# Editing an antibody Fv against a plant PPR domain

The target is a PROP1-like PPR domain-containing protein from rosids, and the sequence here may be just one domain of it. The binding site spreads over several helices and the loops next to them.

Target sequence: MAIPEHQENSKNPMKKKKTHKTPEANFLYELNSFSKSKDLKSAISLYESAISNKTRLNQQHFNTLLYLCSIFATDPESKDLALTYGFRVFDHMMALNIHYDEASITSIARLAAVKGDGDYAFEMVKKLGDYQVLPRLRTYEPALFCFCQKLEAQKAYEVEEDINKVGLSLEEPQIAALLKVSAERG

The binder is an antibody Fv, starting from: VH: QVQLVQSGAEVRKPGASTKVSCKASGYTFHFGFIHWVRQAPGQGLEWMGIIASNIRLITYAQKLQGRVTMTRDTSTSTVYMELSSLRSEDTAVYYCARLSFFLLIGGKSSDYWGQGTLVTVSS VL: QSVLTQPSSVSGTPGQRVTISCSGSSSDIDDYSFNWYQQLPGTAPKLLIYGNNFRASGVPDRFSGSKSGTSASLAISGLQSEDEADYYCAAREYNEPDVVFGGGTKLTVL

Predicted starting complex, target first:
Amino acid sequence: MAIPEHQENSKNPMKKKKTHKTPEANFLYELNSFSKSKDLKSAISLYESAISNKTRLNQQHFNTLLYLCSIFATDPESKDLALTYGFRVFDHMMALNIHYDEASITSIARLAAVKGDGDYAFEMVKKLGDYQVLPRLRTYEPALFCFCQKLEAQKAYEVEEDINKVGLSLEEPQIAALLKVSAERG
Amino acid sequence: QVQLVQSGAEVRKPGASTKVSCKASGYTFHFGFIHWVRQAPGQGLEWMGIIASNIRLITYAQKLQGRVTMTRDTSTSTVYMELSSLRSEDTAVYYCARLSFFLLIGGKSSDYWGQGTLVTVSS
Amino acid sequence: QSVLTQPSSVSGTPGQRVTISCSGSSSDIDDYSFNWYQQLPGTAPKLLIYGNNFRASGVPDRFSGSKSGTSASLAISGLQSEDEADYYCAAREYNEPDVVFGGGTKLTVL
């Protein structure tokens, strides 16, 4: 449990710990700043520094990194960097047995869809049911739009079917994409 | 599909070293981490350690600390496990594996295991 | 130093329900994830149960897992002759790289 250098001490309890920032709290503070300013390169540099310093990261840290990578993966100039680090961060979570949630999966599905891997994106959202976590429409979108863009109509219909099974309703963008793929298949 | 393909069986004398390779292949995954697990004849599974060099994480089982070294060659997608100062009780099948306990990674199965490498230590 | 204790052997007849226990003895942390593996002779282990109670792809629903604190249990209902194998539990603590395997249980189908 130990944060390498600090946690729970004792003495002088009057002067305990409220005034000291842990490396983990400082990491989150700086990461949020870079996320707000949309500065992927600085966020990655911060992440690499945390690795070198052996800062223990938690689910919130990883979700913020994954999210930031996911939004930059659609930018052609940042795509390769975002994909590289997005999947590296995900591997990091797995190596440390850190639990995922819907936000984690939405970010990973977006990264997979950018690589054209709709099957992976769809498998990830279906796995949320295994953990009794409700997916959201946004969770399904990367797989759905990926299949529609690739004109894989049968797979797009399978995503629509699963969306309906979990009680979610399609909205105009999803309906339009499904109608377009159906029309082009003729 | 992910495959882990290990090097072939080896025979070594006590006091020698063995180095087993594990090559990863498959489009969908970048191998960020690999576990090593061994199994002596008629015995159970024993975790040896994990290597995740991209995050500078290498951890060995306490029992093997000082005798085991794990390395990675990213250019060939290969990890290596070297065990030194071999004894007869190191005779085992050595597996590389990608073990995940909360499997949100897409996939076929939750784990990926190499085929195993028999290392026999005999005089 | 964490240890997972399993019975060395369990037996049953076809159609019976058997359980295999896996008992941990370490910390008071209640955040363990348990996997169960089946190993047929001469093969690598095959994942049966992950995340305490989820069946891996292709595993029949007569296999089920459960967890209580630092202990886990594998249940096999409707026992069949092909279930004769070695079974291992494995555990990981949250935010730790280490994996601990149980000693294994030989299941014999009489």
């Amino acid at each position: 449990m130990a944060i390498p250098e600090h946690q729970e001490n004792s003495k002088n309890p009057m002067k305990k710990k409220k005034t000291h920032k842990t490396p983990e709290a400082n990491f989150l503070y700086e990461l949020n700043s870079f996320s707000k300013s949309k500065d992927l390169k600085s966020a990655i540099s911060l992440y690499e520094s945390a690795i070198s310093n052996k800062t223990r990261l938690n689910q919130q840290h990883f979700n913020t990194l994954l999210y930031l990578c996911s939004i930059f993966a659609t930018d052609p100039e940042s795509k390769d960097l975002a994909l590289t680090y997005g999947f590296r961060v995900f591997d990091h979570m797995m190596a440390l047995n850190i639990h995922y949630d819907e936000a984690s999966i939405t970010s990973i599905a977006r990264l997979a869809a950018v690589k054209g891997d709709g099957d992976y994106a769809f498998e990830m959202v279906k796995k949320l049911g295994d953990y009794q976590v409700l997916p959201r429409l946004r969770t399904y979108e990367p797989a759905l739009f990926c299949f529609c863009q690739k004109l894989e109509a049968q797979k797009a219909y399978e995503v629509e079917e699963d969306i309906n099974k979990v009680g979610l309703s399609l909205e105009e963008p999803q309906i339009a994409a499904l109608l377009k793929v159906s029309a082009e298949r003729g | 599909q992910v495959q882990l393909v290990q090097s072939g069986a080896e025979v070594r004398k006590p006091g020698a070293s063995t180095k087993v390779s594990c090559k990863a292949s498959g489009y969908t995954f970048h191998f960020g981490f690999i576990h090593w697990v061994r199994q002596a004849p008629g015995q159970g599974l024993e975790w040896m350690g994990i290597i995740a060099s991209n995050i500078r994480l290498i951890t060995y089982a306490q029992k093997l600390q000082g005798r085991v070294t794990m390395t990675r060659d990213t250019s060939t997608s290969t990890v290596y496990m070297e065990l030194s100062s071999l004894r007869s009780e190191d005779t085992a099948v050595y597996y590389c594996a990608r073990l995940s306990f909360f499997l949100l990674i897409g996939g076929k199965s939750s784990d990926y295991w190499g085929q195993g490498t028999l290392v026999t230590v005999s005089s | 130093q964490s240890v997972l204790t399993q019975p060395s052997s369990v037996s049953g007849t076809p159609g019976q329900r058997v359980t295999i226990s896996c008992s941990g003895s370490s910390s008071d942390i209640d955040d363990y994830s348990f996997n169960w593996y089946q190993q047929l002779p001469g093969t690598a282990p095959k994942l049966l149960i992950y995340g305490n109670n989820f069946r891996a792809s292709g595993v029949p629903d007569r296999f089920s897992g459960s967890k209580s604190g630092t202990s886990a249990s594998l249940a096999i209902s409707g026992l069949q002759s092909e279930d004769e194998a070695d079974y291992y539990c494995a555990a990981r603590e949250y935010n730790e790289p280490d994996v601990v395997f149980g000693g294994g249980t030989k299941l014999t189908v009489l």

All structures and binding outcomes here come from computation, and none has been measured. Binder residues carry H: for the heavy chain or L: for the light chain, numbered sequentially along each chain. Residues without a prefix belong to the target. Each variant is built on and compared with the parent, meaning the best design so far.

## CDR-L3 and CDR-H3 at the target's loops and helices

The first edit is L:N95W, in CDR-L3. The asparagine packs against R56 and I98, and its backbone hydrogen-bonds to R56 and to the backbone of L96. The binder with L:N95W should bind the target far less avidly than the parent, so the edit is discarded. No reliable pose emerges, leaving no new contacts to inspect. A plausible reading is that an indole cannot fit where the two backbones come so close.

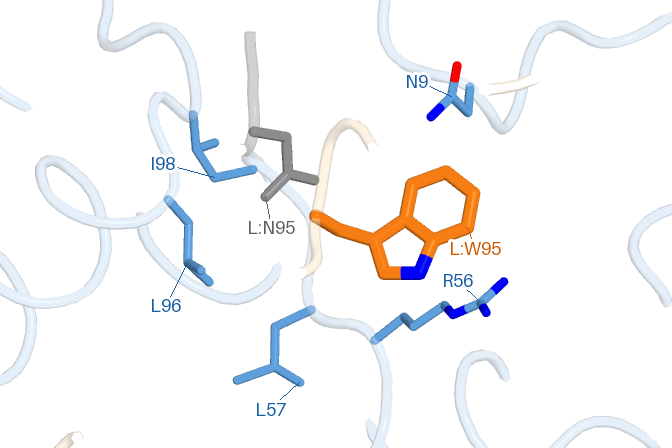
L:N95W near target R56, L57, L96 and I98, with the old side chain gray, the new one orange and target residues blue. The close-ups each come from a single predicted structure, whose polar contacts are dashed; the text follows the consensus of the predictions, so the two can differ.

H:L104W enlarges a CDR-H3 leucine that packs against K127. With this edit, the modelled complex seems more loosely bound, and the parent stays. The tryptophan only grazes Y120, and the backbone of neighbouring H:L103 loses its hydrogen bond to Y131. The larger ring apparently finds no surface to replace the leucine's contact.

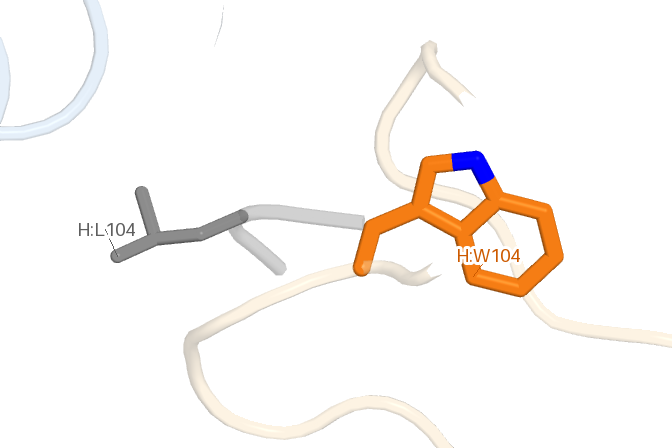
H:L104W, with the old binder overlaid on the new pose and no target residue near enough to draw.

L:Y94E puts an acid in place of a CDR-L3 tyrosine resting on I98 and H99. This variant is a keeper, predicted to bind better, and becomes the parent. The glutamate still packs on both residues and adds a hydrogen bond to the H99 backbone. A carboxylate is a good acceptor for an exposed backbone NH, which probably explains the gain. The H:L103 bond to Y131 disappears here too, so its loss need not be decisive.

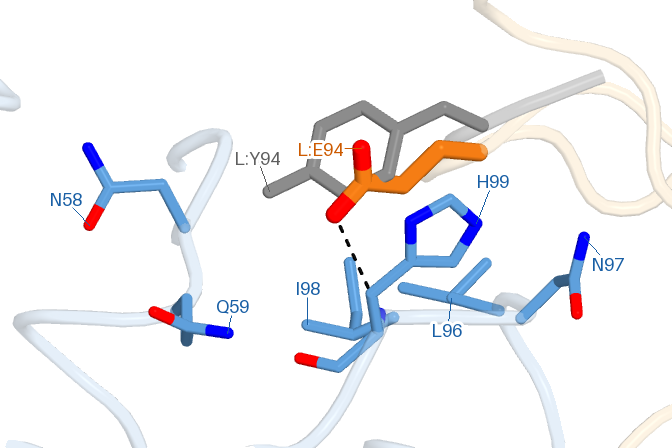
L:Y94E beside the target stretch L96, N97, I98 and H99.

L:E94Q turns that glutamate, with its packing and its bond to H99, into an amide of nearly the same shape. The binder should now bind less avidly than the parent, so glutamate stays. Glutamine keeps only the I98 contact, and farther away H:R56 loses a hydrogen bond to S52. Taken with the tyrosine result, this suggests that the charged acceptor matters more than size or general polarity.

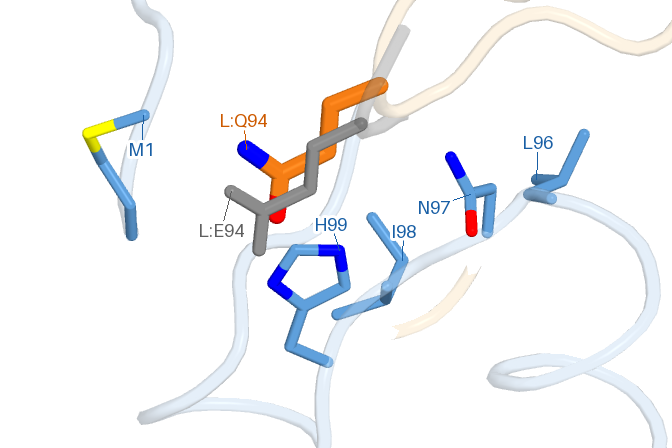
L:E94Q with target L96, N97, I98 and H99.

## CDR-H2 and CDR-H3 along the helices

H:I55L replaces a CDR-H2 isoleucine that packs against I51 and H92. The predicted complex seems much more loosely bound, and the edit is dropped. The variant has no dependable pose, so contacts cannot tell us why. Leucine is the same size but branches one carbon farther out, and the fit between these helices may depend on isoleucine's shape.

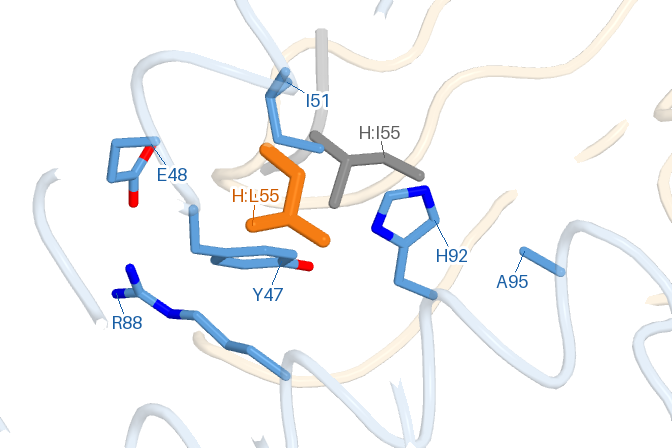
H:I55L among target Y47, E48, I51, R88, H92 and A95.

H:L104Y revisits the CDR-H3 leucine, which in this parent only brushes Y120 and M124. This one is a drop, with worse predicted binding. The tyrosine does pack on F87 and Y120, but the whole pose shifts. H:L57 picks up A95, and L:D30 hydrogen-bonds to N97 and H99. Meanwhile, the H:G32 backbone bond to D91 goes, as does the packing of H:F33 on M94 and H:N54 on R88. The new contacts seem not to repay what the shift costs.

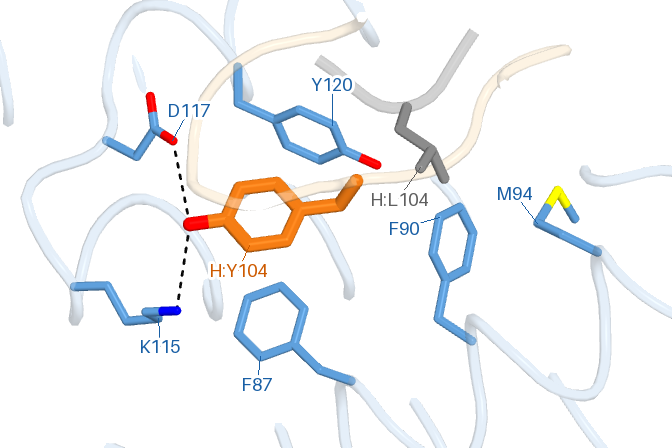
H:L104Y with target F87, F90, M94, K115, D117 and Y120.

## CDR-L3 and CDR-H3 around M94 to N97

L:R92K changes a CDR-L3 arginine that hydrogen-bonds to the A95 backbone and packs on N97. The lysine version should bind about as avidly as the parent, which is retained. Lysine preserves both interactions and also touches L96. Either long, positive donor appears able to reach the backbone carbonyl at this helix end.

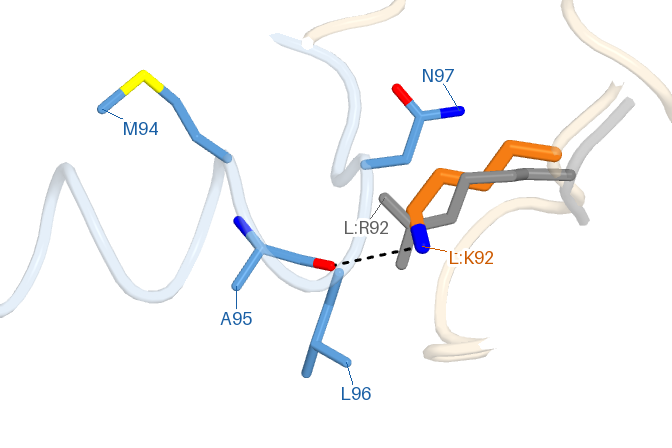
L:R92K beside target M94, A95, L96 and N97.

Next door, L:E93T shortens a glutamate that barely reaches L96 and N97. The modelled complex seems just as tightly bound, and the edit is not carried forward. Threonine makes the same glancing contacts, suggesting that the acid contributes little.

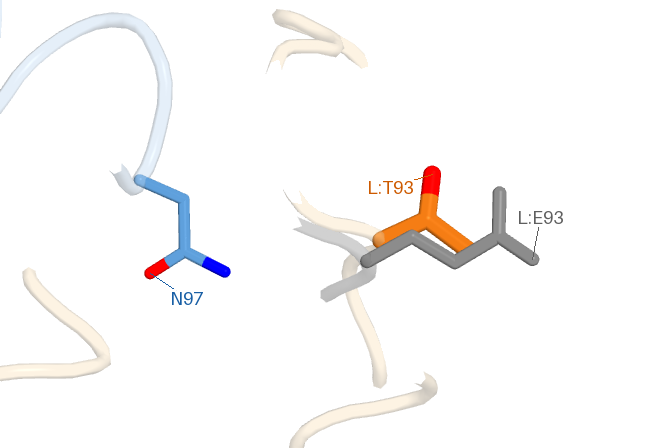
L:E93T next to target N97.

L:R92Q offers a neutral amide in place of the arginine that bonds to A95 and leans on N97. It is a keeper, with better predicted binding, and joins L:Y94E in the parent. Glutamine retains the A95 bond and the N97 packing, while its own backbone now hydrogen-bonds to N97. Elsewhere, H:L103 gains packing on M94 and H:F102 leaves N97. Since lysine changed little, the likely advantage is a shorter, uncharged donor that lets the loop settle against the target.

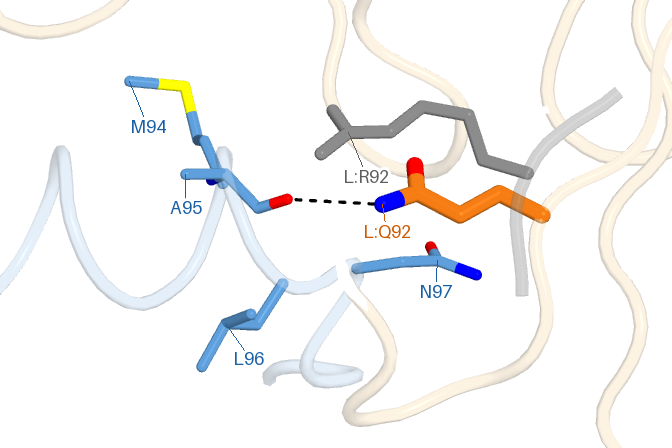
L:R92Q with target M94, A95, L96 and N97.

H:S100T adds a methyl group to a CDR-H3 serine that just grazes M94. Binding should be about as avid as the parent's, so serine stays. Threonine does pack on M94, but that small extra contact is apparently too little to matter.

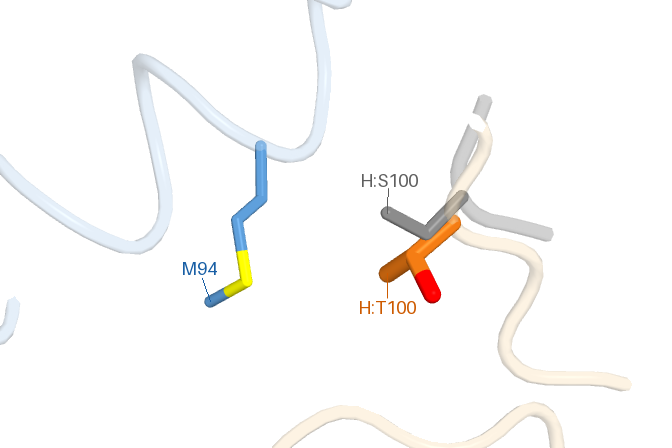
H:S100T next to target M94.

L:E93R reverses the charge of the glutamate, which here lightly touches K11, L96 and N97. The predicted complex seems as tightly bound as before, and the parent is unchanged. Arginine merely skims L96 and N97. With acidic, neutral and basic residues performing alike, this side chain looks peripheral to the interface.

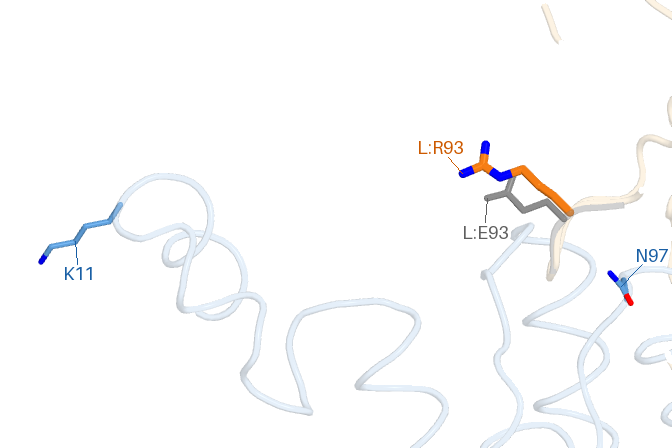
L:E93R with target K11 and N97.

## The heavy-chain loops from E48 to K127

H:R56K alters a CDR-H2 arginine that forms a salt bridge with E48, packs on I51 and hydrogen-bonds to S52. The prediction is no gain, no loss, and arginine stays. Lysine keeps the I51 and S52 contacts but lacks the salt bridge, and H:I105 comes off Y120. The E48 pairing may be worth little, as is common for salt bridges exposed to water.

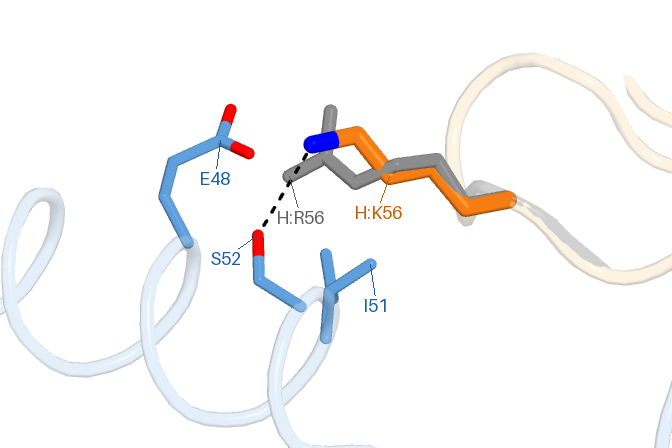
H:R56K against target E48, I51 and S52.

H:G106D adds an acidic side chain to a CDR-H3 glycine in faint contact with Y120 and E123. This binder should bind about as avidly as the parent, so the edit is left out. Aspartate only brushes Y120, while H:F33 gains packing on D91 and H:I105 loses it on Y120. There seems to be room for the side chain, but no useful partner.

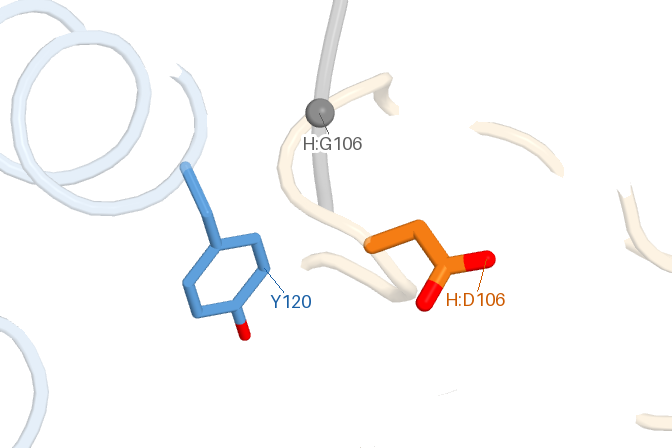
H:G106D near target Y120, with the old binder overlaid on the new pose.

H:F29Y adds a hydroxyl to a CDR-H1 phenylalanine that, in this parent, hardly touches K115. The modelled complex seems more tightly bound, and this variant becomes the parent. Tyrosine packs against F87, K115, D117 and Y120 and hydrogen-bonds to D117, so the hydroxyl probably anchors a ring that was sitting loosely. Other contacts adjust too: H:H30 bonds to D91, H:I55 packs on R88 and H:R56 bonds to the E48 backbone, while H:L103 lets go of F90 and M94.

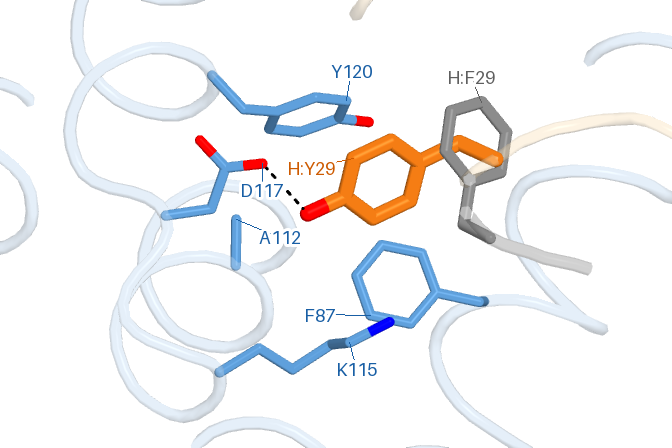
H:F29Y among target F87, A112, K115, D117 and Y120.

H:L104D puts a small acid at the CDR-H3 leucine, which now has no consistent target contact. The variant is a drop, predicted to bind worse. Aspartate barely reaches K127 and forms no salt bridge. The contacts do not explain the loss, though with tryptophan and tyrosine also faring worse, leucine may be helping to shape the loop.

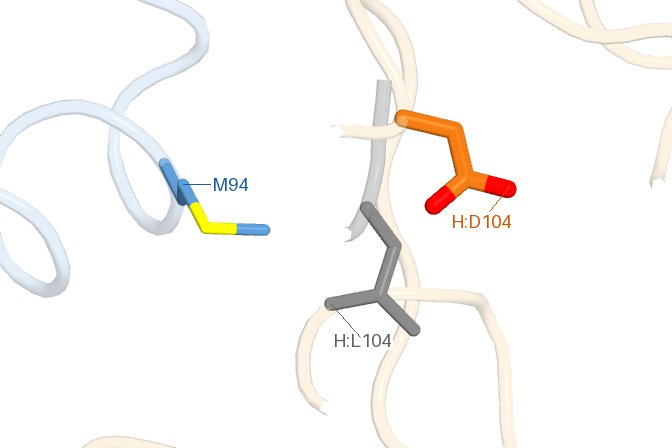
H:L104D shown with target M94.

## The whole interface

The best design is L:Y94E + L:R92Q + H:F29Y. It is predicted to bind far better than the start, with a confidently modelled interface.

Final sequences: VH: QVQLVQSGAEVRKPGASTKVSCKASGYTYHFGFIHWVRQAPGQGLEWMGIIASNIRLITYAQKLQGRVTMTRDTSTSTVYMELSSLRSEDTAVYYCARLSFFLLIGGKSSDYWGQGTLVTVSS VL: QSVLTQPSSVSGTPGQRVTISCSGSSSDIDDYSFNWYQQLPGTAPKLLIYGNNFRASGVPDRFSGSKSGTSASLAISGLQSEDEADYYCAAQEENEPDVVFGGGTKLTVL

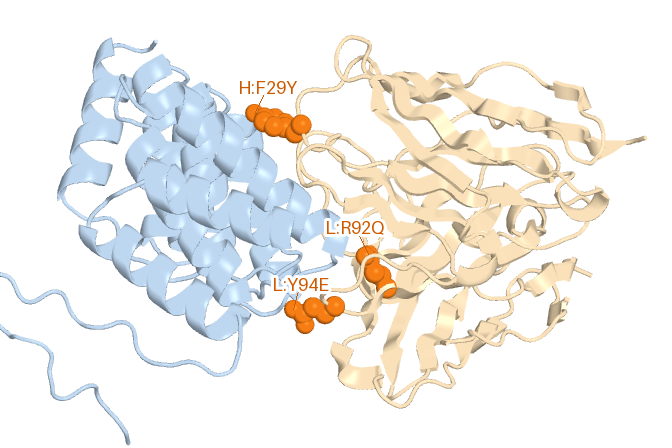
The final complex, with the target pale blue, the binder pale orange and side chains that differ from the start as orange spheres.

Along the target stretch from A95 to H99, the predictions favor polar side chains that bond to exposed backbone. That means a neutral glutamine at L:92 for A95 and a glutamate at L:94 for H99. Between those target residues, L96 pairs backbone to backbone with L:N95 and L:E96.

On the helices, they favor tyrosine at H:29, packing among F87, K115 and Y120 with its hydroxyl on D117, and isoleucine at H:55 against I51, R88 and H92. H:F33, H:F102 and H:I105 cover the hydrophobic surface around F90 and M94, while H:H30 and H:G32 bond to D91, although none of these was varied. Arginine and lysine serve equally at H:56, and the edits tried at L:93, H:100 and H:106 make little difference.

The predictions argue most strongly against tryptophan at L:95 and leucine at H:55. They also disfavor neutralizing L:E94, or trading H:L104 for an aromatic residue or aspartate, however idle that leucine looks.